Biochemist: The target is the eukaryotic dynein light chain roadblock: MADVEETLKRIQSQKGVQGIIIVNSEGIPIKSTMDNATTAQYAGLMHQLVMKARSSVRDIDPQNDLTFLRVRCKKNEIMIAPDKDYILVVIQQPSD

The starting binder is a nanobody, numbered sequentially: EVQLQASGGGLVQPGGSLRLSCAASGIIVSDSFNSWYRQAPGKQREVVATITTSGNPMYQDSVEGRFTISRDMAKNTVYLQMNSLKPEDTAVYFCNAIDVSSDFESYWGQGTQVTVSS

Predicted starting complex, target first:
Amino acid sequence: MADVEETLKRIQSQKGVQGIIIVNSEGIPIKSTMDNATTAQYAGLMHQLVMKARSSVRDIDPQNDLTFLRVRCKKNEIMIAPDKDYILVVIQQPSD
Amino acid sequence: EVQLQASGGGLVQPGGSLRLSCAASGIIVSDSFNSWYRQAPGKQREVVATITTSGNPMYQDSVEGRFTISRDMAKNTVYLQMNSLKPEDTAVYFCNAIDVSSDFESYWGQGTQVTVSS
């Protein structure tokens, strides 16, 4: 367990982390193309982030709704889209 | 049996365009998360574009503005329109579907080669 987690951390720090995670309405990952540790880390945190973003958009204009959220970070980019009762999380290392 | 048939690859010069098609059978594209992946020699397979079940597209930064993912429900087909192609886009492209109605089973098409060279 510790060996695998340490290896994944090294891969994340040295290579692009890329993939797709589908998360249910409760923040639980239901499908992922990525390893379990990365999936668990992103699912809960991104669920909370997108719920807040969605509620903020609706609070500003009730006729509006969030279609997707792009979070550009120093080392990667996270794209999150609500889709019915799911959220789609796409993680990409920035090209260039 | 679920089948995804990817096609439309080819050799093209920089600045050119190609349209990839992923014809699906055994699933309904509007009930799936549909993605295009690509893999260049010596690199990891990466997500290029995804379209949600609601029809909302998402793109890798390097292709946004140049590529468009879309779907045709009547033909049960997902497309990737690739414009302003660059040598860096050279890869084998794969279509993928994660089917909601089959408890999120994942299906892959065969690769189609895209080569961008001057």

Structural biologist: Every structure and outcome here reflects a computed view of the interface, not a laboratory measurement.

Biochemist: The first candidate puts S35Y, T52H and T53R into the binder. Worth it?

Structural biologist: Ser35 in CDR1 grazes target Ile20, while Thr52 and Thr53 in CDR2 hydrogen-bond to target Asp83. Probably not: predicted binding falls sharply, with no reliable pose. Larger side chains may crowd Asp83, though the mutations can't be judged separately. The starting design remains our template, the best so far.

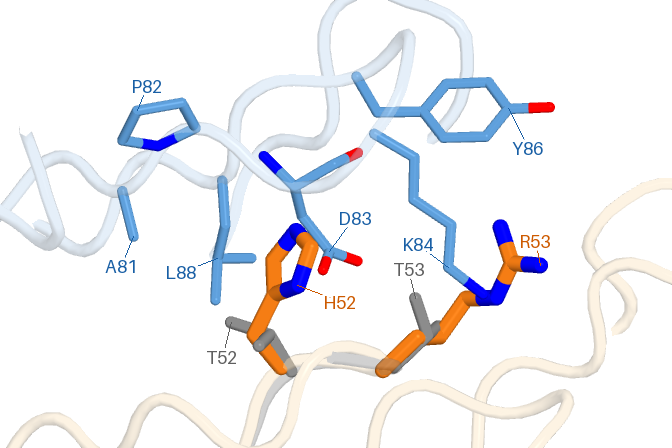
T52H and T53R overlaid on the template's pose near target Asp83 and Leu88, with old side chains gray, new ones orange and target residues blue. In every panel, a dashed line is a polar contact in that particular model; some don't hold up in repeat predictions, and the text doesn't count them.

Biochemist: Does T53D alone outperform the template?

Structural biologist: Binder Thr53 holds target Asp83 through both backbone and side chain. No, the candidate is predicted to underperform, and its placement is uncertain. Putting one carboxylate beside another probably trades a hydrogen bond for repulsion.

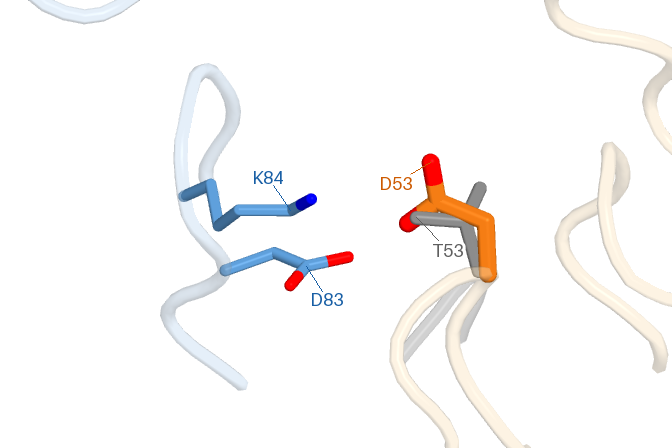
T53D beside target Asp83 and Lys84.

Biochemist: What's the verdict on T53N, S54A and S106R?

Structural biologist: Binder Thr53 and Ser54 both hydrogen-bond to target Asp83, and Ser106 in CDR3 brushes target Lys31. Strongly detrimental, by the prediction. No convincing complex forms. Losing the hydroxyls around Asp83 could be responsible, as could bringing arginine near a lysine.

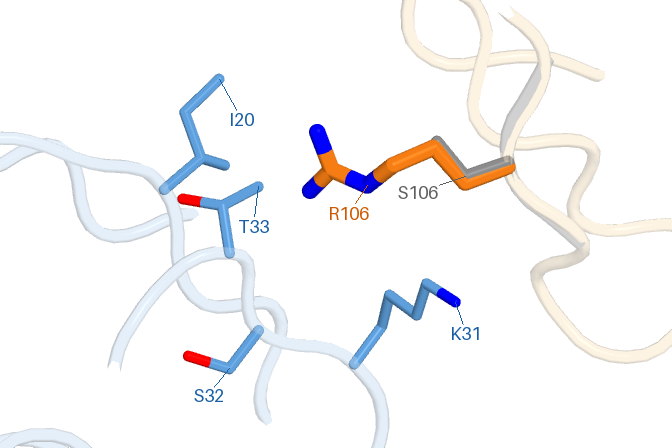
S106R overlaid on the template's pose near target Ile20 and Lys31.

Biochemist: Does V100K make the nanobody bind better?

Structural biologist: Val100 in CDR3 only just reaches target Tyr86. Yes, predicted binding goes up, and this becomes the template. The longer lysine rests against Tyr86, which may outweigh its proximity to the positive target Lys84. Elsewhere, binder Glu105 gains a salt bridge to target Lys31, while binder Thr52 and Phe104 lose their hydrogen bonds.

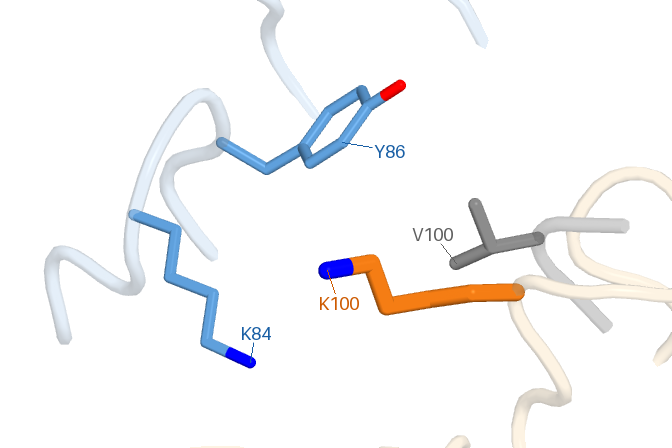
V100K beside target Lys84 and Tyr86.

Biochemist: Do F33Y, T52V and F104W make it a weaker binder?

Structural biologist: Phe33 in CDR1 lies against target Ile22, Asp83 and Leu88, and binder Thr52 against Asp83. Phe104 in CDR3 contacts target Ile22, Ile30, Lys31 and Tyr86. No, a much stronger one is predicted, so all three join the template.

Each keeps those neighbors, and Tyr33 adds a hydrogen bond to Asp83. Binder Met58 also gains contact with target Leu88 and Val90. Tryptophan may cover its hydrophobic patch more fully, and valine may suit a site where threonine no longer hydrogen-bonds, but no single mutation can take the credit.

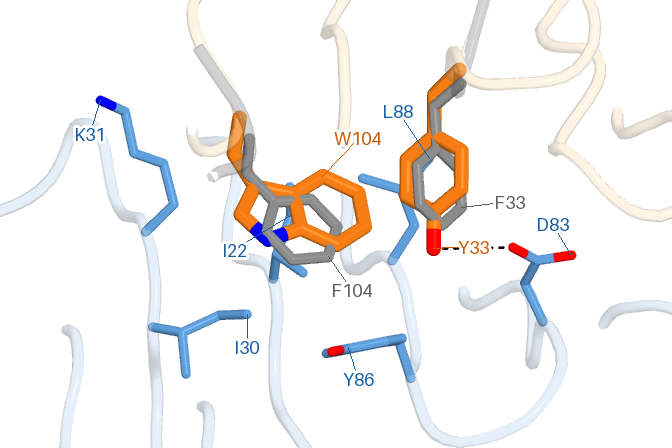
F104W and F33Y among target Ile22, Ile30, Asp83 and Tyr86.

Biochemist: Would V52Y, N56E and W104D be worth making?

Structural biologist: In CDR2, Val52 touches target Asp83 and Asn56 touches target Thr67, while binder Trp104 covers the patch around target Ile22. Probably not; a large loss of binding is expected, and no pose is dependable. Aspartate would put charge on a greasy surface, and tyrosine may not fit in valine's space.

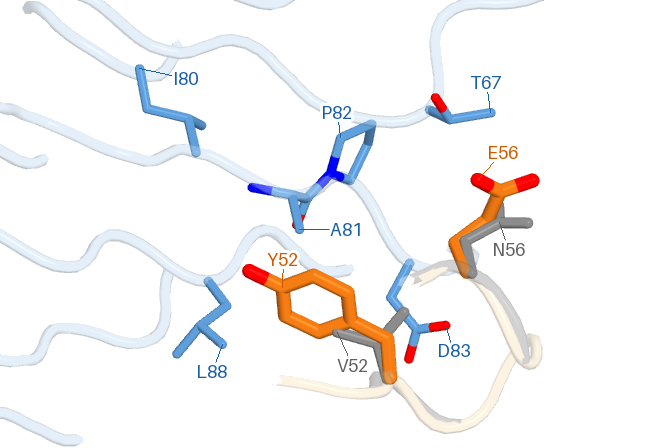
V52Y and N56E overlaid on the template's pose near target Thr67 and Asp83.

Biochemist: Does a candidate with S54I, D103L and E105V outperform the template?

Structural biologist: Binder Ser54 hydrogen-bonds to target Asp83. In CDR3, Asp103 skims target Lys31 and Glu105 forms a salt bridge with it. No, it underperforms badly in the prediction, without a clear binding mode. These hydrophobic replacements plausibly deprive both charged target residues of polar partners.

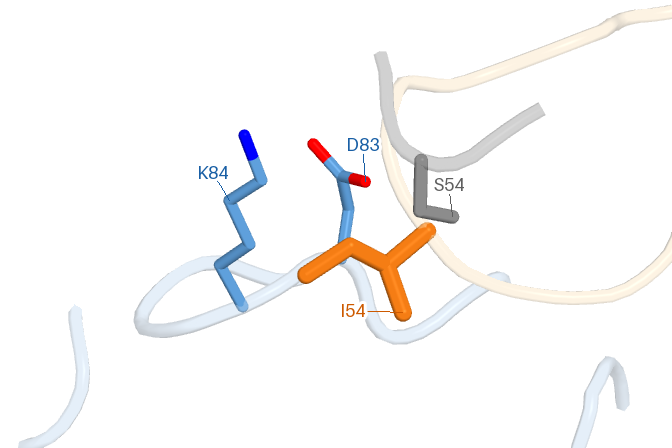
S54I overlaid on the template's pose near target Asp83 and Lys84.

Biochemist: Your verdict on Y33D, I98L and E105R?

Structural biologist: Binder Tyr33 hydrogen-bonds to target Asp83, Ile98 in CDR3 lightly touches target Ile20 and Ile22, and binder Glu105 pairs with target Lys31. Very detrimental to modelled binding. There is no trustworthy pose, but in the template's arrangement, Asp33 and Arg105 would each face a like charge.

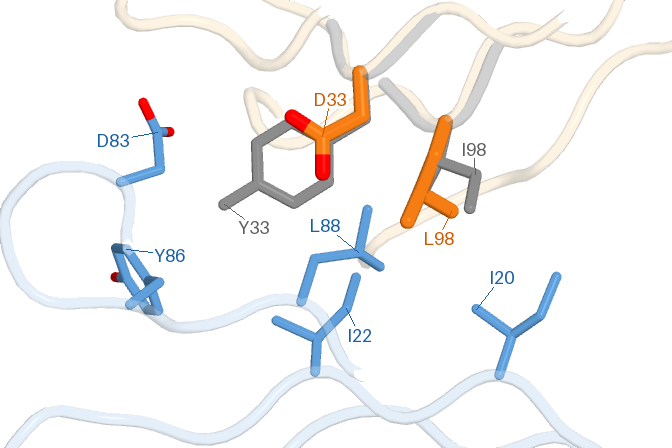
Y33D and I98L overlaid on the template's pose near target Ile20, Ile22 and Asp83.

Biochemist: Quick question: does T53S improve binding?

Structural biologist: Binder Thr53 still makes backbone and side-chain hydrogen bonds to target Asp83. No, predicted binding stays about the same, and the template keeps threonine. Serine preserves the side-chain bond, though not the backbone one, suggesting that the hydroxyl matters more than the methyl group.

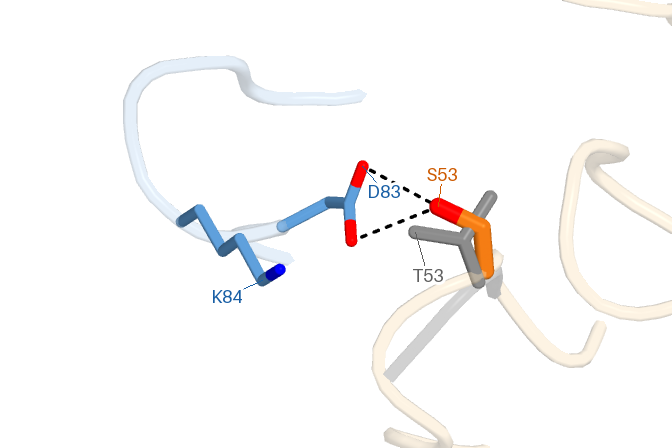
T53S beside target Asp83 and Lys84.

Biochemist: Do T50L, N56K and Y59F weaken the binder?

Structural biologist: All sit in CDR2. Thr50 grazes target Leu88, Asn56 rests on target Thr67, and Tyr59 makes a backbone hydrogen bond to target Arg70. Yes, it is predicted to be weaker. Leu50 meets Leu88 more fully and Phe59 keeps the bond, but Lys56 hardly reaches the target. Binder Met58 loses target Ala81 and Leu88, and framework Val47 loses target Val90, so the leucine may gain its contact at its neighbors' expense.

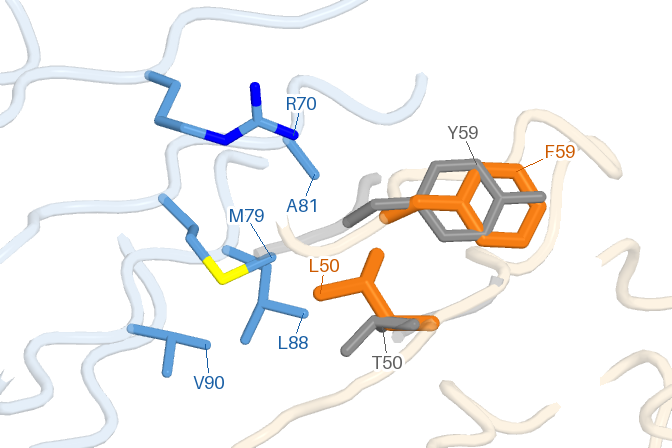
Y59F and T50L with target Arg70, Met79, Leu88 and Val90.

Biochemist: How about T53N, S54N and E105Y? Worth it?

Structural biologist: Binder Thr53 and Ser54 grip target Asp83, and binder Glu105 pairs with target Lys31. Probably not, as computed binding drops steeply and the pose is unresolved. Asparagine can donate hydrogen bonds, but perhaps not with the geometry of a short hydroxyl side chain, and tyrosine cannot keep the salt bridge.

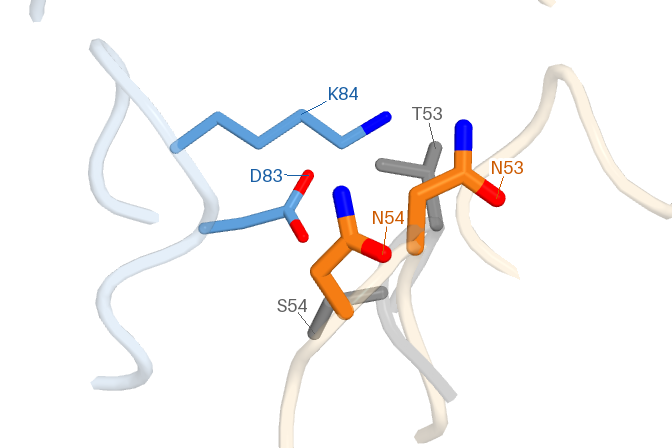
S54N and T53N overlaid on the template's pose near target Asp83 and Lys84.

Biochemist: Does the combination of Y33A, T53W and K100I beat the template?

Structural biologist: Binder Tyr33 and Thr53 both bond to target Asp83, and binder Lys100 leans on target Tyr86. No, it is predicted to do far worse, with no credible placement. Alanine removes the ring and hydroxyl together, while tryptophan is probably too bulky beside Asp83.

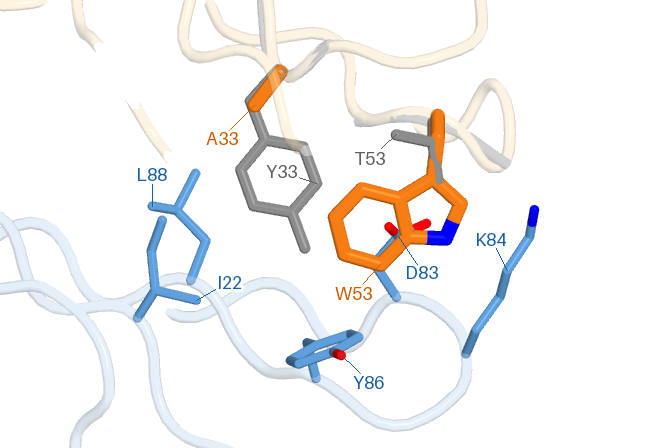
T53W and Y33A overlaid on the template's pose near target Ile22, Asp83 and Leu88.

Biochemist: And the verdict on P57I?

Structural biologist: Pro57 in CDR2 makes only glancing contact with target Phe68. Neutral for predicted binding, so the template stands. Isoleucine merely brushes target Thr67 and Phe68, and contacts gained and lost elsewhere may cancel out.

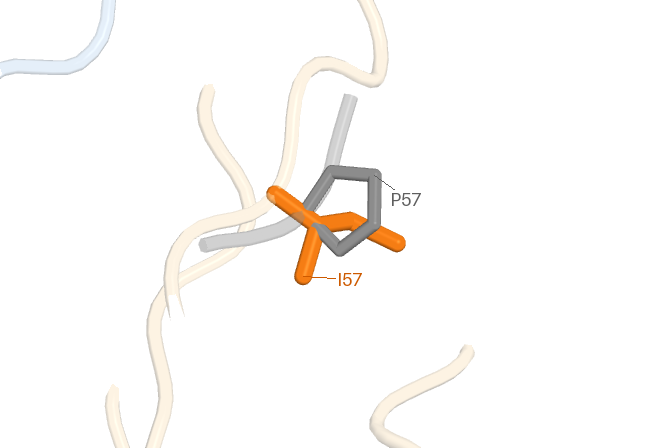
P57I, with no target residue near enough to be drawn.

Biochemist: Do Y33S, S54R and W104L make it bind better?

Structural biologist: Binder Tyr33 and Trp104 both lie against target Ile22, while Tyr33 and binder Ser54 bond to target Asp83. No, it is expected to bind much worse, and no firm pose emerges. Shrinking both aromatics likely leaves hydrophobic surface uncovered, and arginine may be too long for serine's place despite its complementary charge.

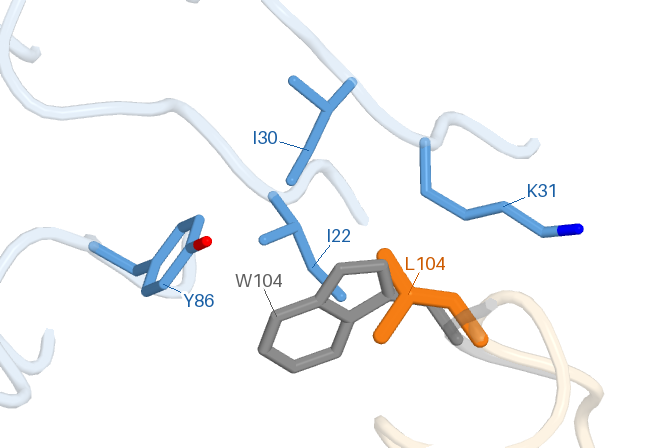
W104L overlaid on the template's pose among target Ile22, Ile30, Lys31 and Tyr86.

Biochemist: Is the binder weaker with Y33R, M58I and K100M?

Structural biologist: Binder Tyr33 spans target Ile22, Asp83 and Leu88. Met58 in CDR2 lies across target Phe68, Met79, Ala81, Leu88 and Val90, and binder Lys100 meets target Tyr86. Yes, far weaker in the prediction. The nanobody adopts a different pose, with Arg33 and Met100 near target Gln12 and Thr33, and Ile58 scarcely touching target Val17 and Gln18. That shift suggests the original fit is no longer favorable.

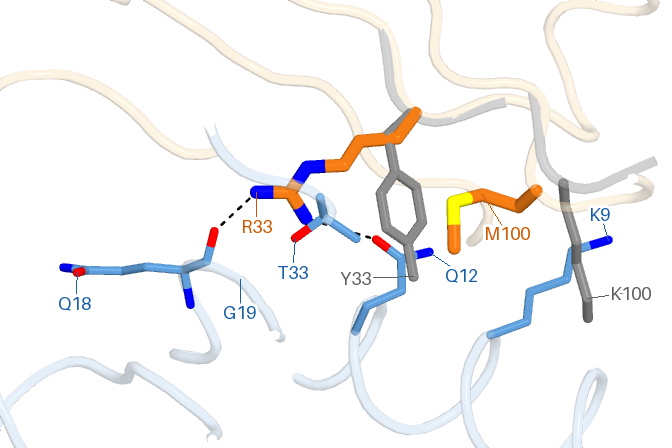
Y33R and K100M near target Lys9, Gln12, Gln18 and Thr33, with the template overlaid on the candidate's pose.

Biochemist: Are T53S, P57I and Y59I worth making together?

Structural biologist: Binder Thr53 bonds to target Asp83, Pro57 skims target Phe68, and the Tyr59 backbone bonds to target Arg70. Probably, yes. A gain in binding is predicted, and all three enter the template.

Ser53 keeps the side-chain bond, Ile57 stays peripheral and Ile59 keeps the backbone bond. Binder Tyr37 gains contact with target Ile20, and binder Thr50 and Val52 with target Leu88, while binder Asp61 loses a salt bridge to Arg70. Since T53S and P57I are each neutral alone, Y59I or the combination may be responsible. The contacts don't settle why, as similar shifts accompany P57I alone.

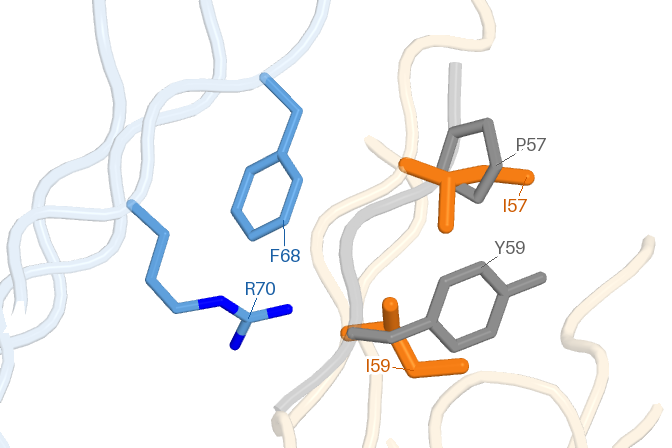
Y59I and P57I beside target Phe68 and Arg70.

Biochemist: Does a candidate with Y33R, N56L and I98T outperform this template?

Structural biologist: Binder Tyr33 bonds to target Asp83 and, like binder Ile98, contacts target Ile22. Binder Asn56 touches target Thr67 and hydrogen-bonds to the backbone of target Pro82. No, it is predicted to underperform by a wide margin, with no settled pose. Leucine can't make that side-chain bond, and arginine and threonine probably suit the hydrophobic surface poorly.

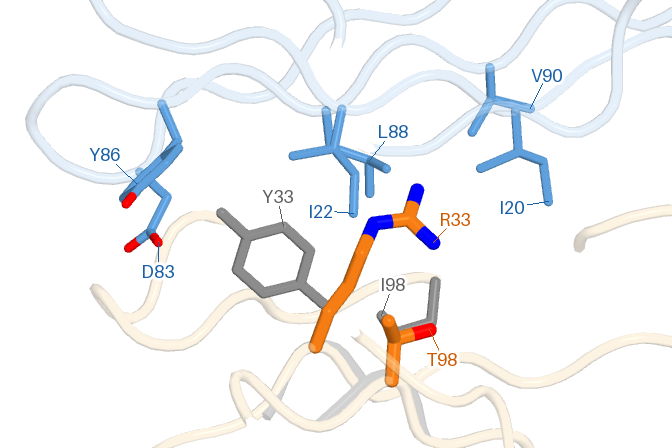
Y33R and I98T overlaid on the template's pose near target Ile20, Ile22, Asp83 and Leu88.

Biochemist: What's the verdict on V52I, M58A and I59T?

Structural biologist: Binder Val52 sits against target Asp83 and Leu88, Met58 spreads over the patch around target Met79, and the Ile59 backbone bonds to target Arg70. Highly detrimental, as modelled, and the placement is doubtful. A cavity left by shortening methionine is a plausible cause, though the other mutations may contribute.

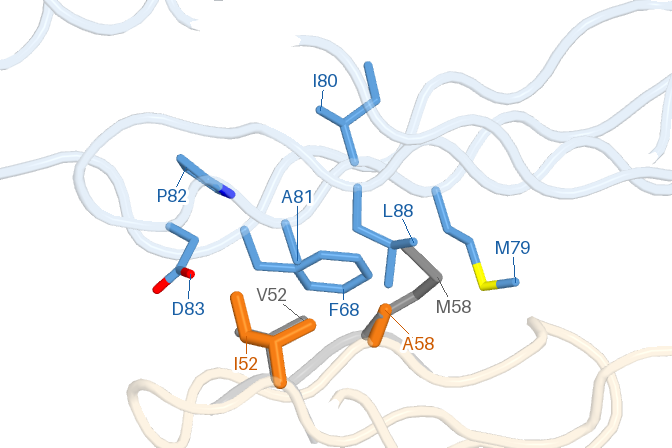
M58A and V52I with target Phe68, Met79, Asp83 and Leu88.

Biochemist: Which design comes out best overall?

Structural biologist: The one carrying F33Y, T52V, T53S, P57I, Y59I, V100K and F104W, which is predicted to bind far better than the start: EVQLQASGGGLVQPGGSLRLSCAASGIIVSDSYNSWYRQAPGKQREVVATIVSSGNIMIQDSVEGRFTISRDMAKNTVYLQMNSLKPEDTAVYFCNAIDKSSDWESYWGQGTQVTVSS

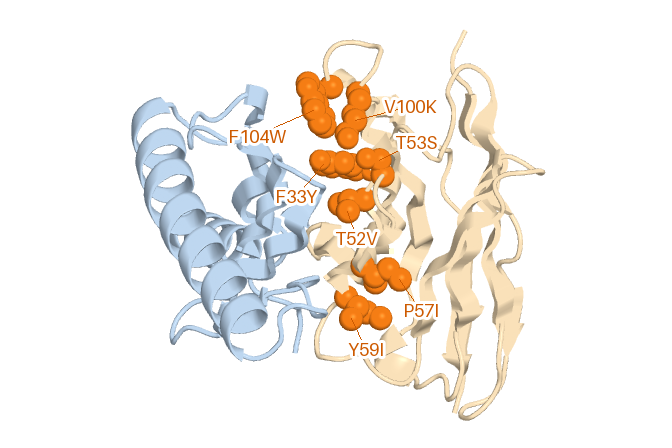
The whole final complex, with the target pale blue, the binder pale orange and side chains that differ from the start as orange spheres.

Biochemist: So what does this target want from a binder?

Structural biologist: The predictions favor hydroxyl groups around target Asp83: tyrosine at binder position 33, serine or threonine at 53, and serine at 54. Compact Val52 sits alongside, and binder Lys100, beneficial as a single mutation, forms a salt bridge with Asp83 in the final model.

They also favor covering the target's hydrophobic strands, with a large aromatic at binder position 104 over target Ile22, Ile30 and Tyr86, and methionine at 58 over target Phe68, Met79 and Leu88. Framework Tyr37 and Val47 extend that cover, while framework Asp61 and Glu64 pair with target Arg72 and Arg70. Binder position 57 is peripheral and 59 bonds through its backbone; both accept isoleucine.

The predictions disfavor aspartate at binder position 53. They also go against bulky residues at 52 to 54, shrinking 33, 58 or 104, arginine at 33, and replacing Glu105, although those warnings rest on candidates carrying several mutations at once.